# Side-chain replacements in a minibinder against GDP-mannose pyrophosphatase

How can a small helical protein grip a surface that mixes hydrocarbon, exposed backbone and charge? This site on a bacterial GDP-mannose pyrophosphatase posed that problem, with nonpolar strand residues lying near a helix bearing both acidic and basic groups. All structures and binding effects here, however plausible, were computed rather than measured.

Target sequence: MEPKRPTTLSVSRKYEGDRISLRVDTARFGDGPEFEREIVEHPGSVVLIPITAEGRVLLIRQFRQSAETVLLEAPAGTMEPGENPESTARRELREEIGYSAGKLIPIGGSWVAPGYSTEYSYTYIATELEPDPLPADESEDIVVIEIELGDVHRLIIEGELEDQMTIAALLTAQHVYADYITTRTNQDK

Starting 64-residue binder: MTFYELYKDLPQEEFFEKVEEALENAETVDEKADAKEAAQIYLLDQDDDDLSDIVMEILEKYRR

Predicted starting complex, target first:
């Protein structure tokens, strides 16, 4: 049995900002009572898992205003007008960690916070990294750090990784990349 | 033997035809996952930088 989809009766825009907007949808199931949904409109984003030739992952540290703390995150960014996920990924990689990628491997995506946000984020593994920086956004102060892909589980358990989007991307990338390495090992036999 | 290992030596177009065929005929979550992962591993393992869009299209088409 599939969950029912309500009918949207009206949409009211409450705020329009540079990156997000706020709307309120009035909806109902069939002829039942009306209810409201507060929805943050977001253009979508990408999350990057850059892997070096040595098999290490490049992450970033930056202050997040909404969390009021520095977080350890995968490089990520919002799609701009005229971009698709791949062009966003290539731009953000250069802006945030200063690399271009010879390969971008889409490994799916996820709804970031579907209880109130339209944001869907596309996840890429990025390999064959070469230095190719773009100027950093003046509103960002980013420190690049390197981790072992094998440390992801421990970093989650210890609370060093607290960004949900980063956790999901790292676990997915760890799985795909491990299977790739197994495949290469079998080829050499 | 994995899906990728079975078909990796096919020409690129034939490989992705096998992936889409498997996704169309899949009866289980595991069958879908194996075929999708094979496309991802193909990108990691093969030298062709135009493939990301192809794999993205496949992932979007069969997301649900």
């Amino acid at each position: 049995m599939e969950p029912k989809r309500p009918t949207t009766l009206s949409v009211s825009r409450k705020y329009e900002g540079d990156r997000i907007s706020l709307r309120v949808d009035t909806a109902r199931f069939g002829d039942g009572p009306e209810f409201e949904r507060e929805i943050v409109e977001h253009p979508g984003s990408v999350v990057l898992i850059p892997i070096t030739a040595e098999g290490r992952v490049l992450l970033i540290r930056q202050f997040r205003q909404s969390a009021e703390t520095v977080l350890l995150e995968a490089p990520a960014g919002t799609m701009e007008p005229g971009e698709n996920p791949e062009s966003t990924a290539r731009r953000e990689l250069r802006e945030e960690i200063g690399y271009s990628a010879g390969k971008l491997i889409p490994i799916g995506g996820s709804w970031v916070a579907p209880g109130y946000s339209t944001e869907y984020s596309y996840t890429y593994i990025a390999t064959e990294l070469e230095p190719d920086p773009l100027p950093a956004d003046e509103s960002e102060d980013i420190v690049v750090i390197e981790i072992e892909l094998g440390d992801v589980h421990r970093l989650i358990i210890e609370g060093e990784l607290e960004d949900q989007m980063t956790i999901a991307a790292l676990l997915t990338a760890q799985h795909v990349y491990a299977d790739y390495i197994t495949t290469r090992t079998n080829q050499d036999k | 033997m994995t899906f990728y290992e079975l078909y990796k030596d096919l020409p690129q177009e034939e490989f992705f035809e096998k992936v889409e065929e498997a996704l169309e005929n899949a009866e289980t979550v595991d069958e879908k996952a194996d075929a999708k992962e094979a496309a991802q591993i193909y990108l990691l393992d093969q030298d062709d930088d135009d493939l990301s869009d192809i794999v993205m299209e496949i992932l979007e088409k069969y997301r649900r």

The binder faced the site mainly with helices 3 and 4. Each mutant was made from, and compared with, the best design so far, called the parent.

## M56→F

M56, in binder helix 4, lay against target P106, Y122 and Y124. The mutant was predicted to outperform the parent and took its place. F56 kept P106 and Y122 and exchanged Y124 for P85. Its flat ring probably suited the proline and tyrosine rings better than a flexible chain did.

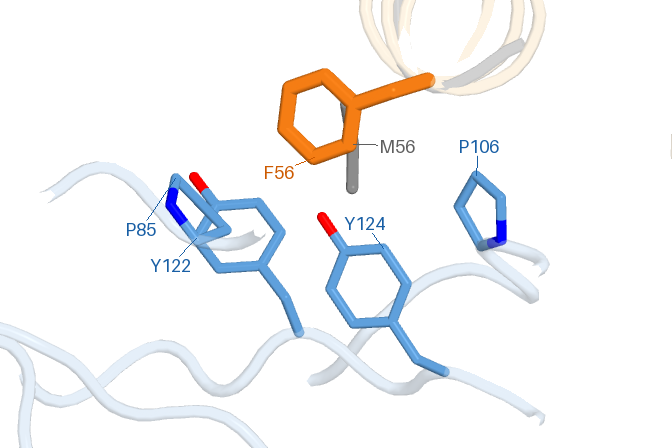
M56→F beside target P85, P106, Y122 and Y124, with the old side chain gray, the new one orange and the target blue. Each close-up shows one of several predicted models, with close polar atoms joined by dashes; only those that persist from model to model count as bonds in the text.

## Y4→Q + Q46→M

Binder Y4, in helix 1, rested on target T183, while the loop residue Q46 made a backbone hydrogen bond to target K103. This mutant was predicted to bind far worse than the parent. It had no reliable placement on the target, so neither replacement could be singled out.

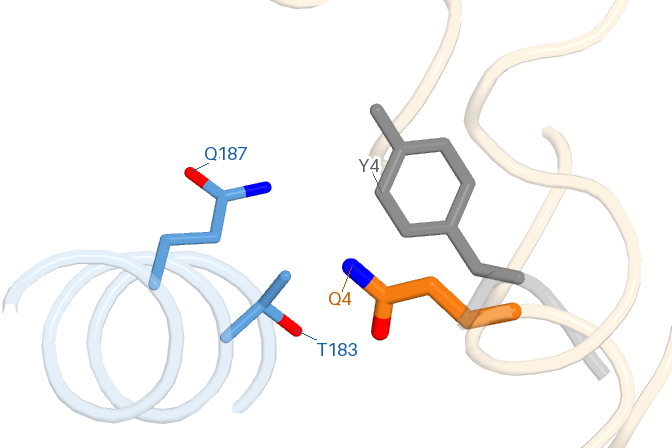
Y4→Q near target T183 and Q187, with the mutant superimposed on the earlier design's pose.

## Q40→E

Q40, in binder helix 3, touched target I105, I107 and V176 and hydrogen-bonded to the backbone of P106. On this prediction, glutamate would make binding weaker. E40 retained only I107 and V176. The likely cost was placing a charge among nonpolar groups, with no hydrogen bond to compensate.

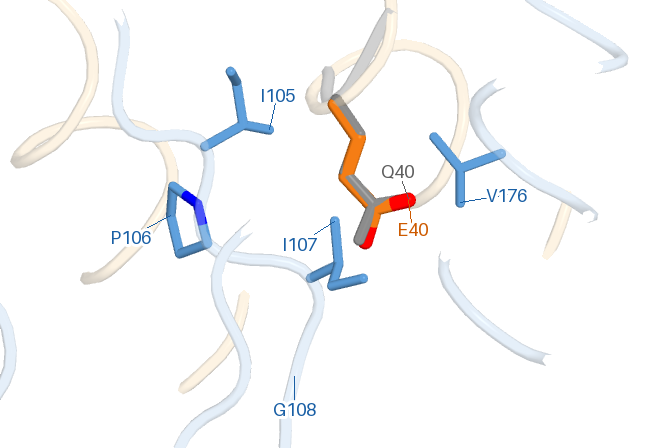
Q40→E with target I105, P106, I107, G108 and V176.

## K8→I + D45→R + S52→N

Binder loop residue K8 touched target Q187. D45, in helix 3, lay on target Y180, formed a salt bridge with R184 and hydrogen-bonded to Q187. S52, in helix 4, bonded to the target backbone at L104. The mutant was expected to fall far short of the parent in binding, and its pose was uncertain. Arginine facing R184 may have been repelled, although the other replacements could also have contributed.

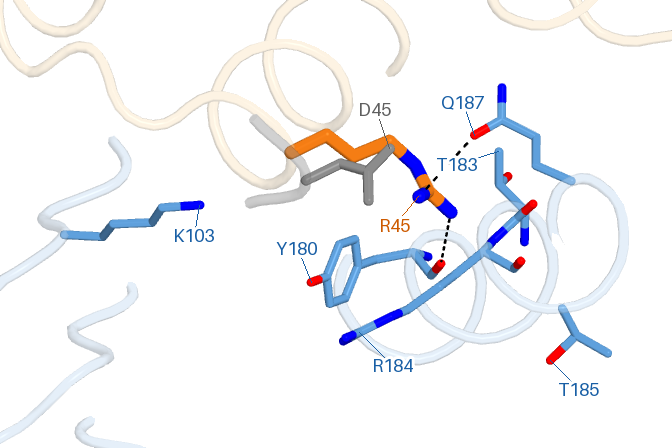
D45→R with target K103, Y180, T183, R184, T185 and Q187.

## Q40→M + I41→F

Binder Q40 lay among target I105, I107 and V176, and its neighbor I41 against target D179 and Y180. The pair underperformed the parent in predicted binding. Both new residues kept those partners, but the hydrogen bond to P106 disappeared. Binder D45 switched its hydrogen bond from target Q187 to Y180, binder E5 lost its bond to target N186, and binder L44 left target Y177. These scattered changes identified no single cause.

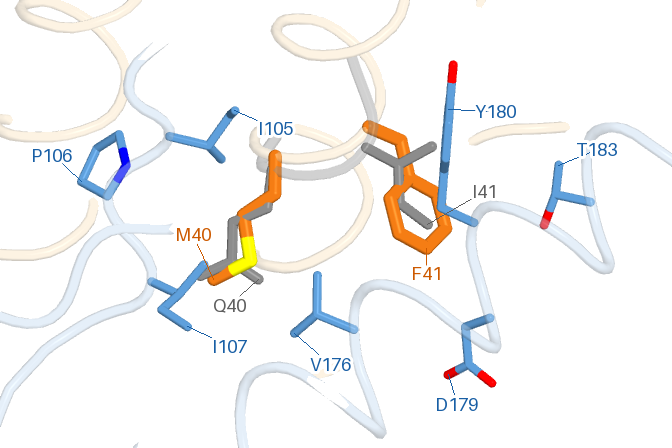
Q40→M + I41→F with target I105, P106, I107, V176, D179, Y180 and T183.

## Q40→L

Binder Q40 combined nonpolar contacts with a hydrogen bond to the backbone of target P106. With leucine, the binder was predicted to do far worse than the parent. No dependable pose emerged. Leucine cannot make that bond, and its shorter, branched chain may have fitted poorly, so hydrophobicity alone was apparently insufficient.

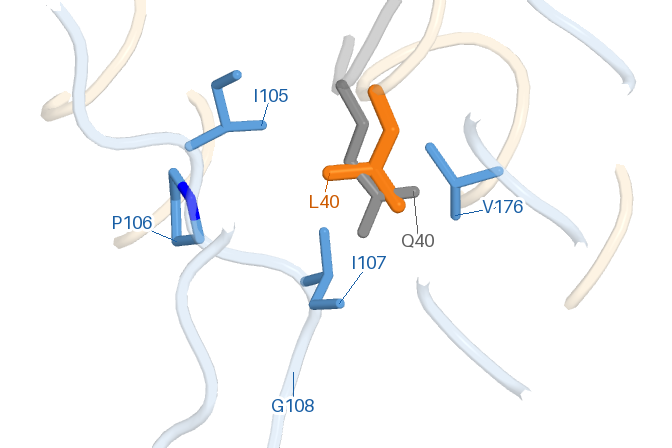
Q40→L beside target I105, P106, I107, G108 and V176.

## L44→A + D45→E + E60→F

Binder L44, in helix 3, contacted target I105, Y177 and Y180 and made a backbone hydrogen bond to K103. Binder D45 paired with target R184, and E60, in helix 4, grazed target Y122. The prediction was for much weaker binding, without a well-defined complex. Alanine may have left a cavity, or the longer acid may have been misplaced, but the effects were inseparable.

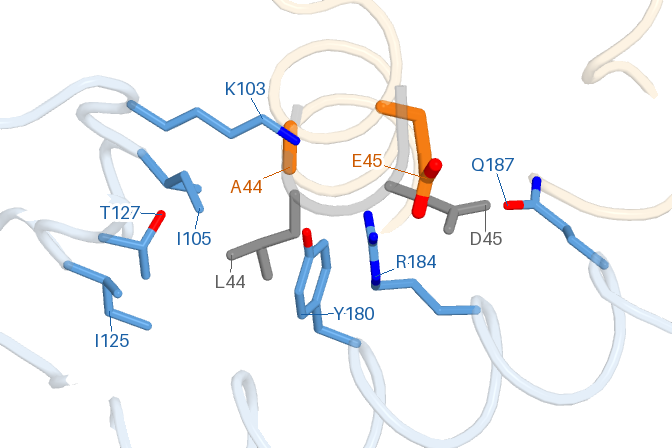
L44→A + D45→E with target K103, I105, I125, T127, Y180, R184 and Q187.

## E37→D + D45→S + E60→A

E37, in binder helix 3, lay against the like-charged target D179. Binder D45 engaged target Y180, R184 and Q187, while binder E60 brushed target Y122. Given these replacements, binding was expected to fall well below the parent's. The model could not settle on a pose. Serine cannot form a salt bridge, and the pattern across mutants suggested that D45 mattered, though it was never replaced alone.

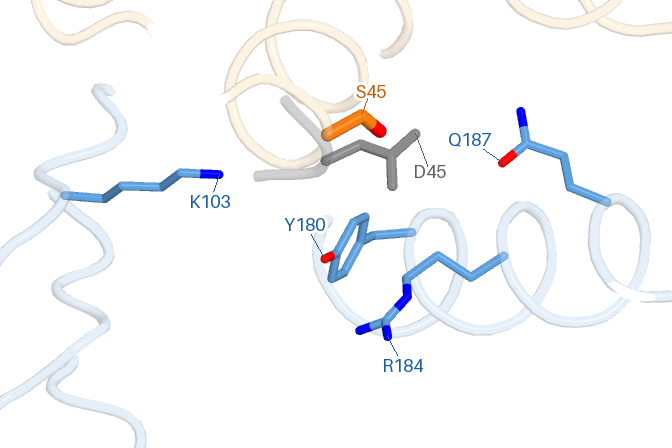
D45→S with target K103, Y180, R184 and Q187.

## Q40→Y

Binder Q40 reached the backbone of target P106 from among I105, I107 and V176. Tyrosine was predicted to underperform the parent by a wide margin. No trustworthy complex was obtained, but a rigid ring was plausibly too bulky for space occupied by a slender chain.

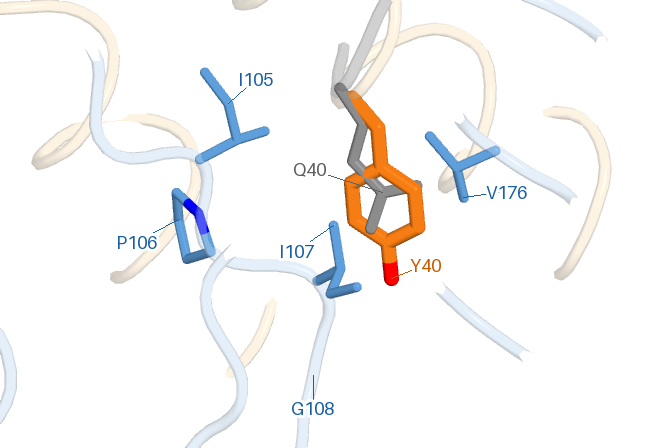
Q40→Y among target I105, P106, I107, G108 and V176.

## K8→M + Q40→M

Binder K8 rested on target Q187, and binder Q40 on the nonpolar patch around target I107. This mutant was predicted to outbind the parent and became the new one. M8 still touched Q187, while M40 contacted I107 and V176 without the hydrogen bond. An unbranched, uncharged chain may have suited both places. Since Q40→M had fared worse alongside I41→F, however, the gain could be credited only to the pair.

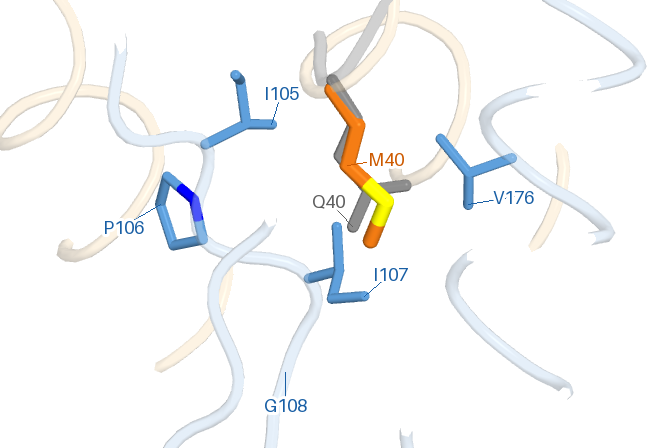
Q40→M beside target I105, P106, I107, G108 and V176.

## I41→F + L43→V + D53→S

In binder helix 3, I41 touched target D179 and Y180, while L43 touched target I105 and made a backbone hydrogen bond to K103. Binder D53, in helix 4, sat near another acid, target E86. On this prediction, binding would be stronger, and all three replacements were carried forward.

F41 kept its partners, V43 kept only I105, and S53 merely skimmed E86. Binder M40 regained target I105, and binder D45 added a hydrogen bond to target Y180 and packing against R184. The contacts from binder E5 to target N186 and binder L44 to target Y177 were lost. Relief of repulsion near E86 may have helped. M40 and F41 had fared worse together earlier, so their value probably depended on the surrounding replacements.

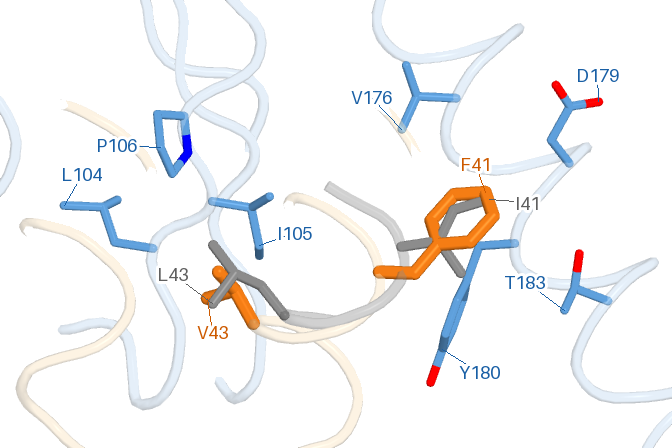
I41→F + L43→V with target L104, I105, P106, V176, D179, Y180 and T183.

## Y4→F + V29→S + E37→K

Binder Y4 now only grazed target T183, V29 in helix 3 had no lasting target contact, and E37 still faced target D179. The mutant was expected to roughly equal the parent in binding, so the parent stayed. F4 settled on T183, S29 remained uninvolved, and K37 formed a salt bridge with D179 and a hydrogen bond to target H175. These attractive contacts brought no net predicted gain, perhaps because exposed charges already interact well with water.

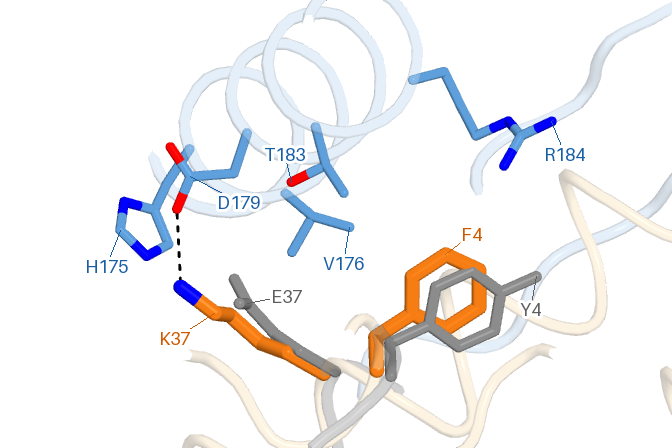
E37→K + Y4→F with target H175, V176, D179, T183 and R184.

## V55→I + R63→Y

V55, in binder helix 4, touched target P106. R63, in the binder's terminal loop, lay along target Y120 and hydrogen-bonded to it. The mutant greatly underperformed the parent in predicted binding. Its placement was unreliable, leaving crowding at P106 and loss of the arginine contact as untested explanations.

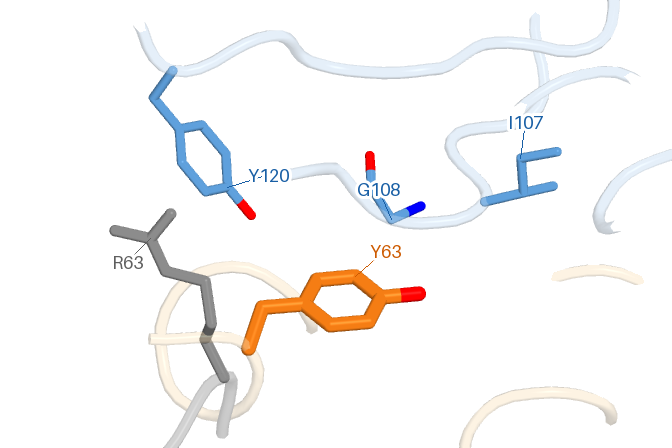
R63→Y near target I107, G108 and Y120.

## E37→H + F56→E + L59→M

Binder E37 adjoined target D179. In helix 4, F56 covered target P85, P106 and Y122, and L59 covered P106 and I107. This binder was predicted to trail the parent badly. H37 made only glancing contacts, and M59 lost P106. E56 kept P106 and hydrogen-bonded to target Y124, but gave up P85 and Y122. Exchanging an aromatic ring for a charge probably hurt, consistent with the earlier result for M56→F, though it was not isolated here.

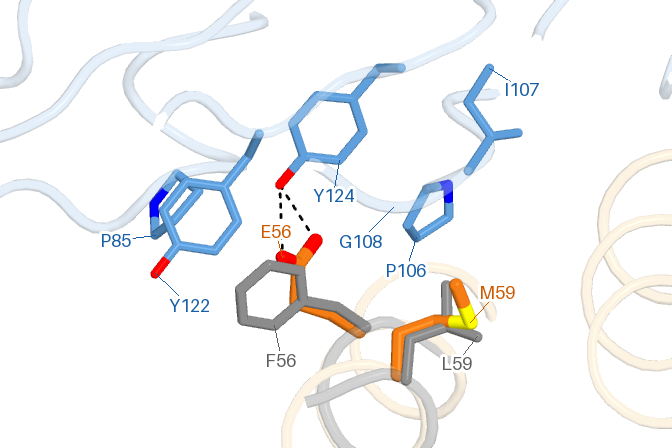
F56→E + L59→M with target P85, P106, I107, G108, Y122 and Y124.

## E37→K + M40→E + F41→N

Along binder helix 3, E37 met target D179, M40 met I105, I107 and V176, and F41 met D179 and Y180. The prediction was that binding would be much weaker. K37 again paired with D179, but E40 lost I105 and N41 scarcely reached V176 and Y180. Hydrogen bonds from binder D45 to target Y180 and binder R63 to target Y120 also vanished. The salt bridge apparently could not offset the lost nonpolar packing.

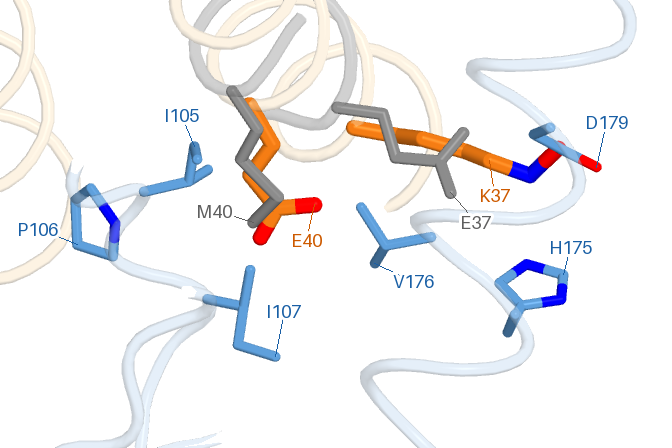
M40→E + E37→K with target I105, P106, I107, H175, V176 and D179.

## E17→A

E17, in binder helix 2, made no persistent contact with the target. Given alanine, the mutant was expected to bind about as well as the parent, which was retained. A17 likewise stayed off the interface, probably explaining the indifference, although binder E5 picked up a contact with target T183.

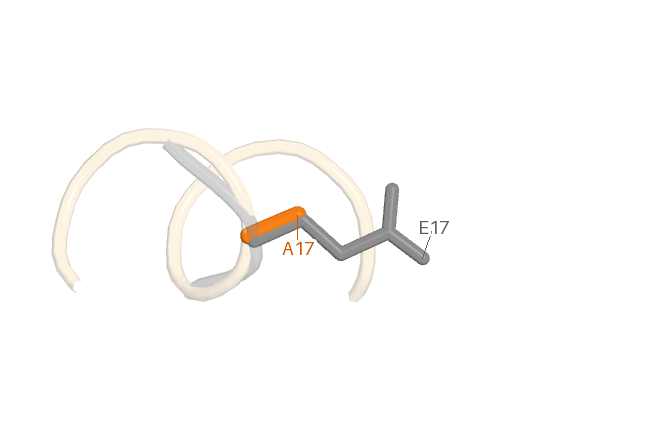
E17→A, with no target residue near enough to draw.

## The resulting design

The best design carried K8→M + Q40→M + I41→F + L43→V + D53→S + M56→F. It was predicted to bind far better than the starting binder, with a confidently modelled interface.

Final sequence: MTFYELYMDLPQEEFFEKVEEALENAETVDEKADAKEAAMFYVLDQDDDDLSSIVFEILEKYRR

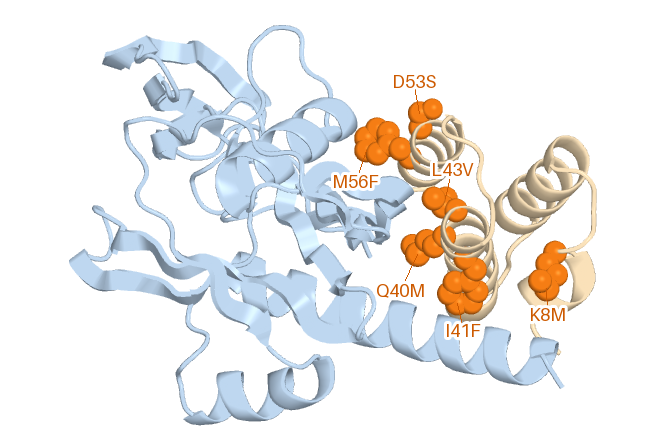
The final complex, with the target pale blue, the binder pale orange and side chains differing from the start as orange spheres.

## What the predictions favored

The predictions favored shape-matched nonpolar packing along target I105, P106 and I107, extending to V176 and Y180. The best-isolated preference was phenylalanine at binder position 56, against target P85, P106 and Y122. Binder position 40 suited an unbranched, neutral chain, either glutamine or, in the right combination, methionine. Binder F41, V43, L44, V55 and L59 completed this surface.

Polar contacts bordered it: binder D45 with target Y180 and R184, the binder backbone at 44 and 46 with target K103, binder S52 with the backbone of target L104, and binder R63 with target Y120. Methionine at binder position 8 and serine at 53 were favored only as parts of combinations.

The predictions argued against glutamate, leucine or tyrosine at binder position 40. Less directly, they disfavored replacing binder D45, shrinking L44, or putting polar side chains at 41 and 56. Adding a salt bridge to target D179 offered no evident advantage.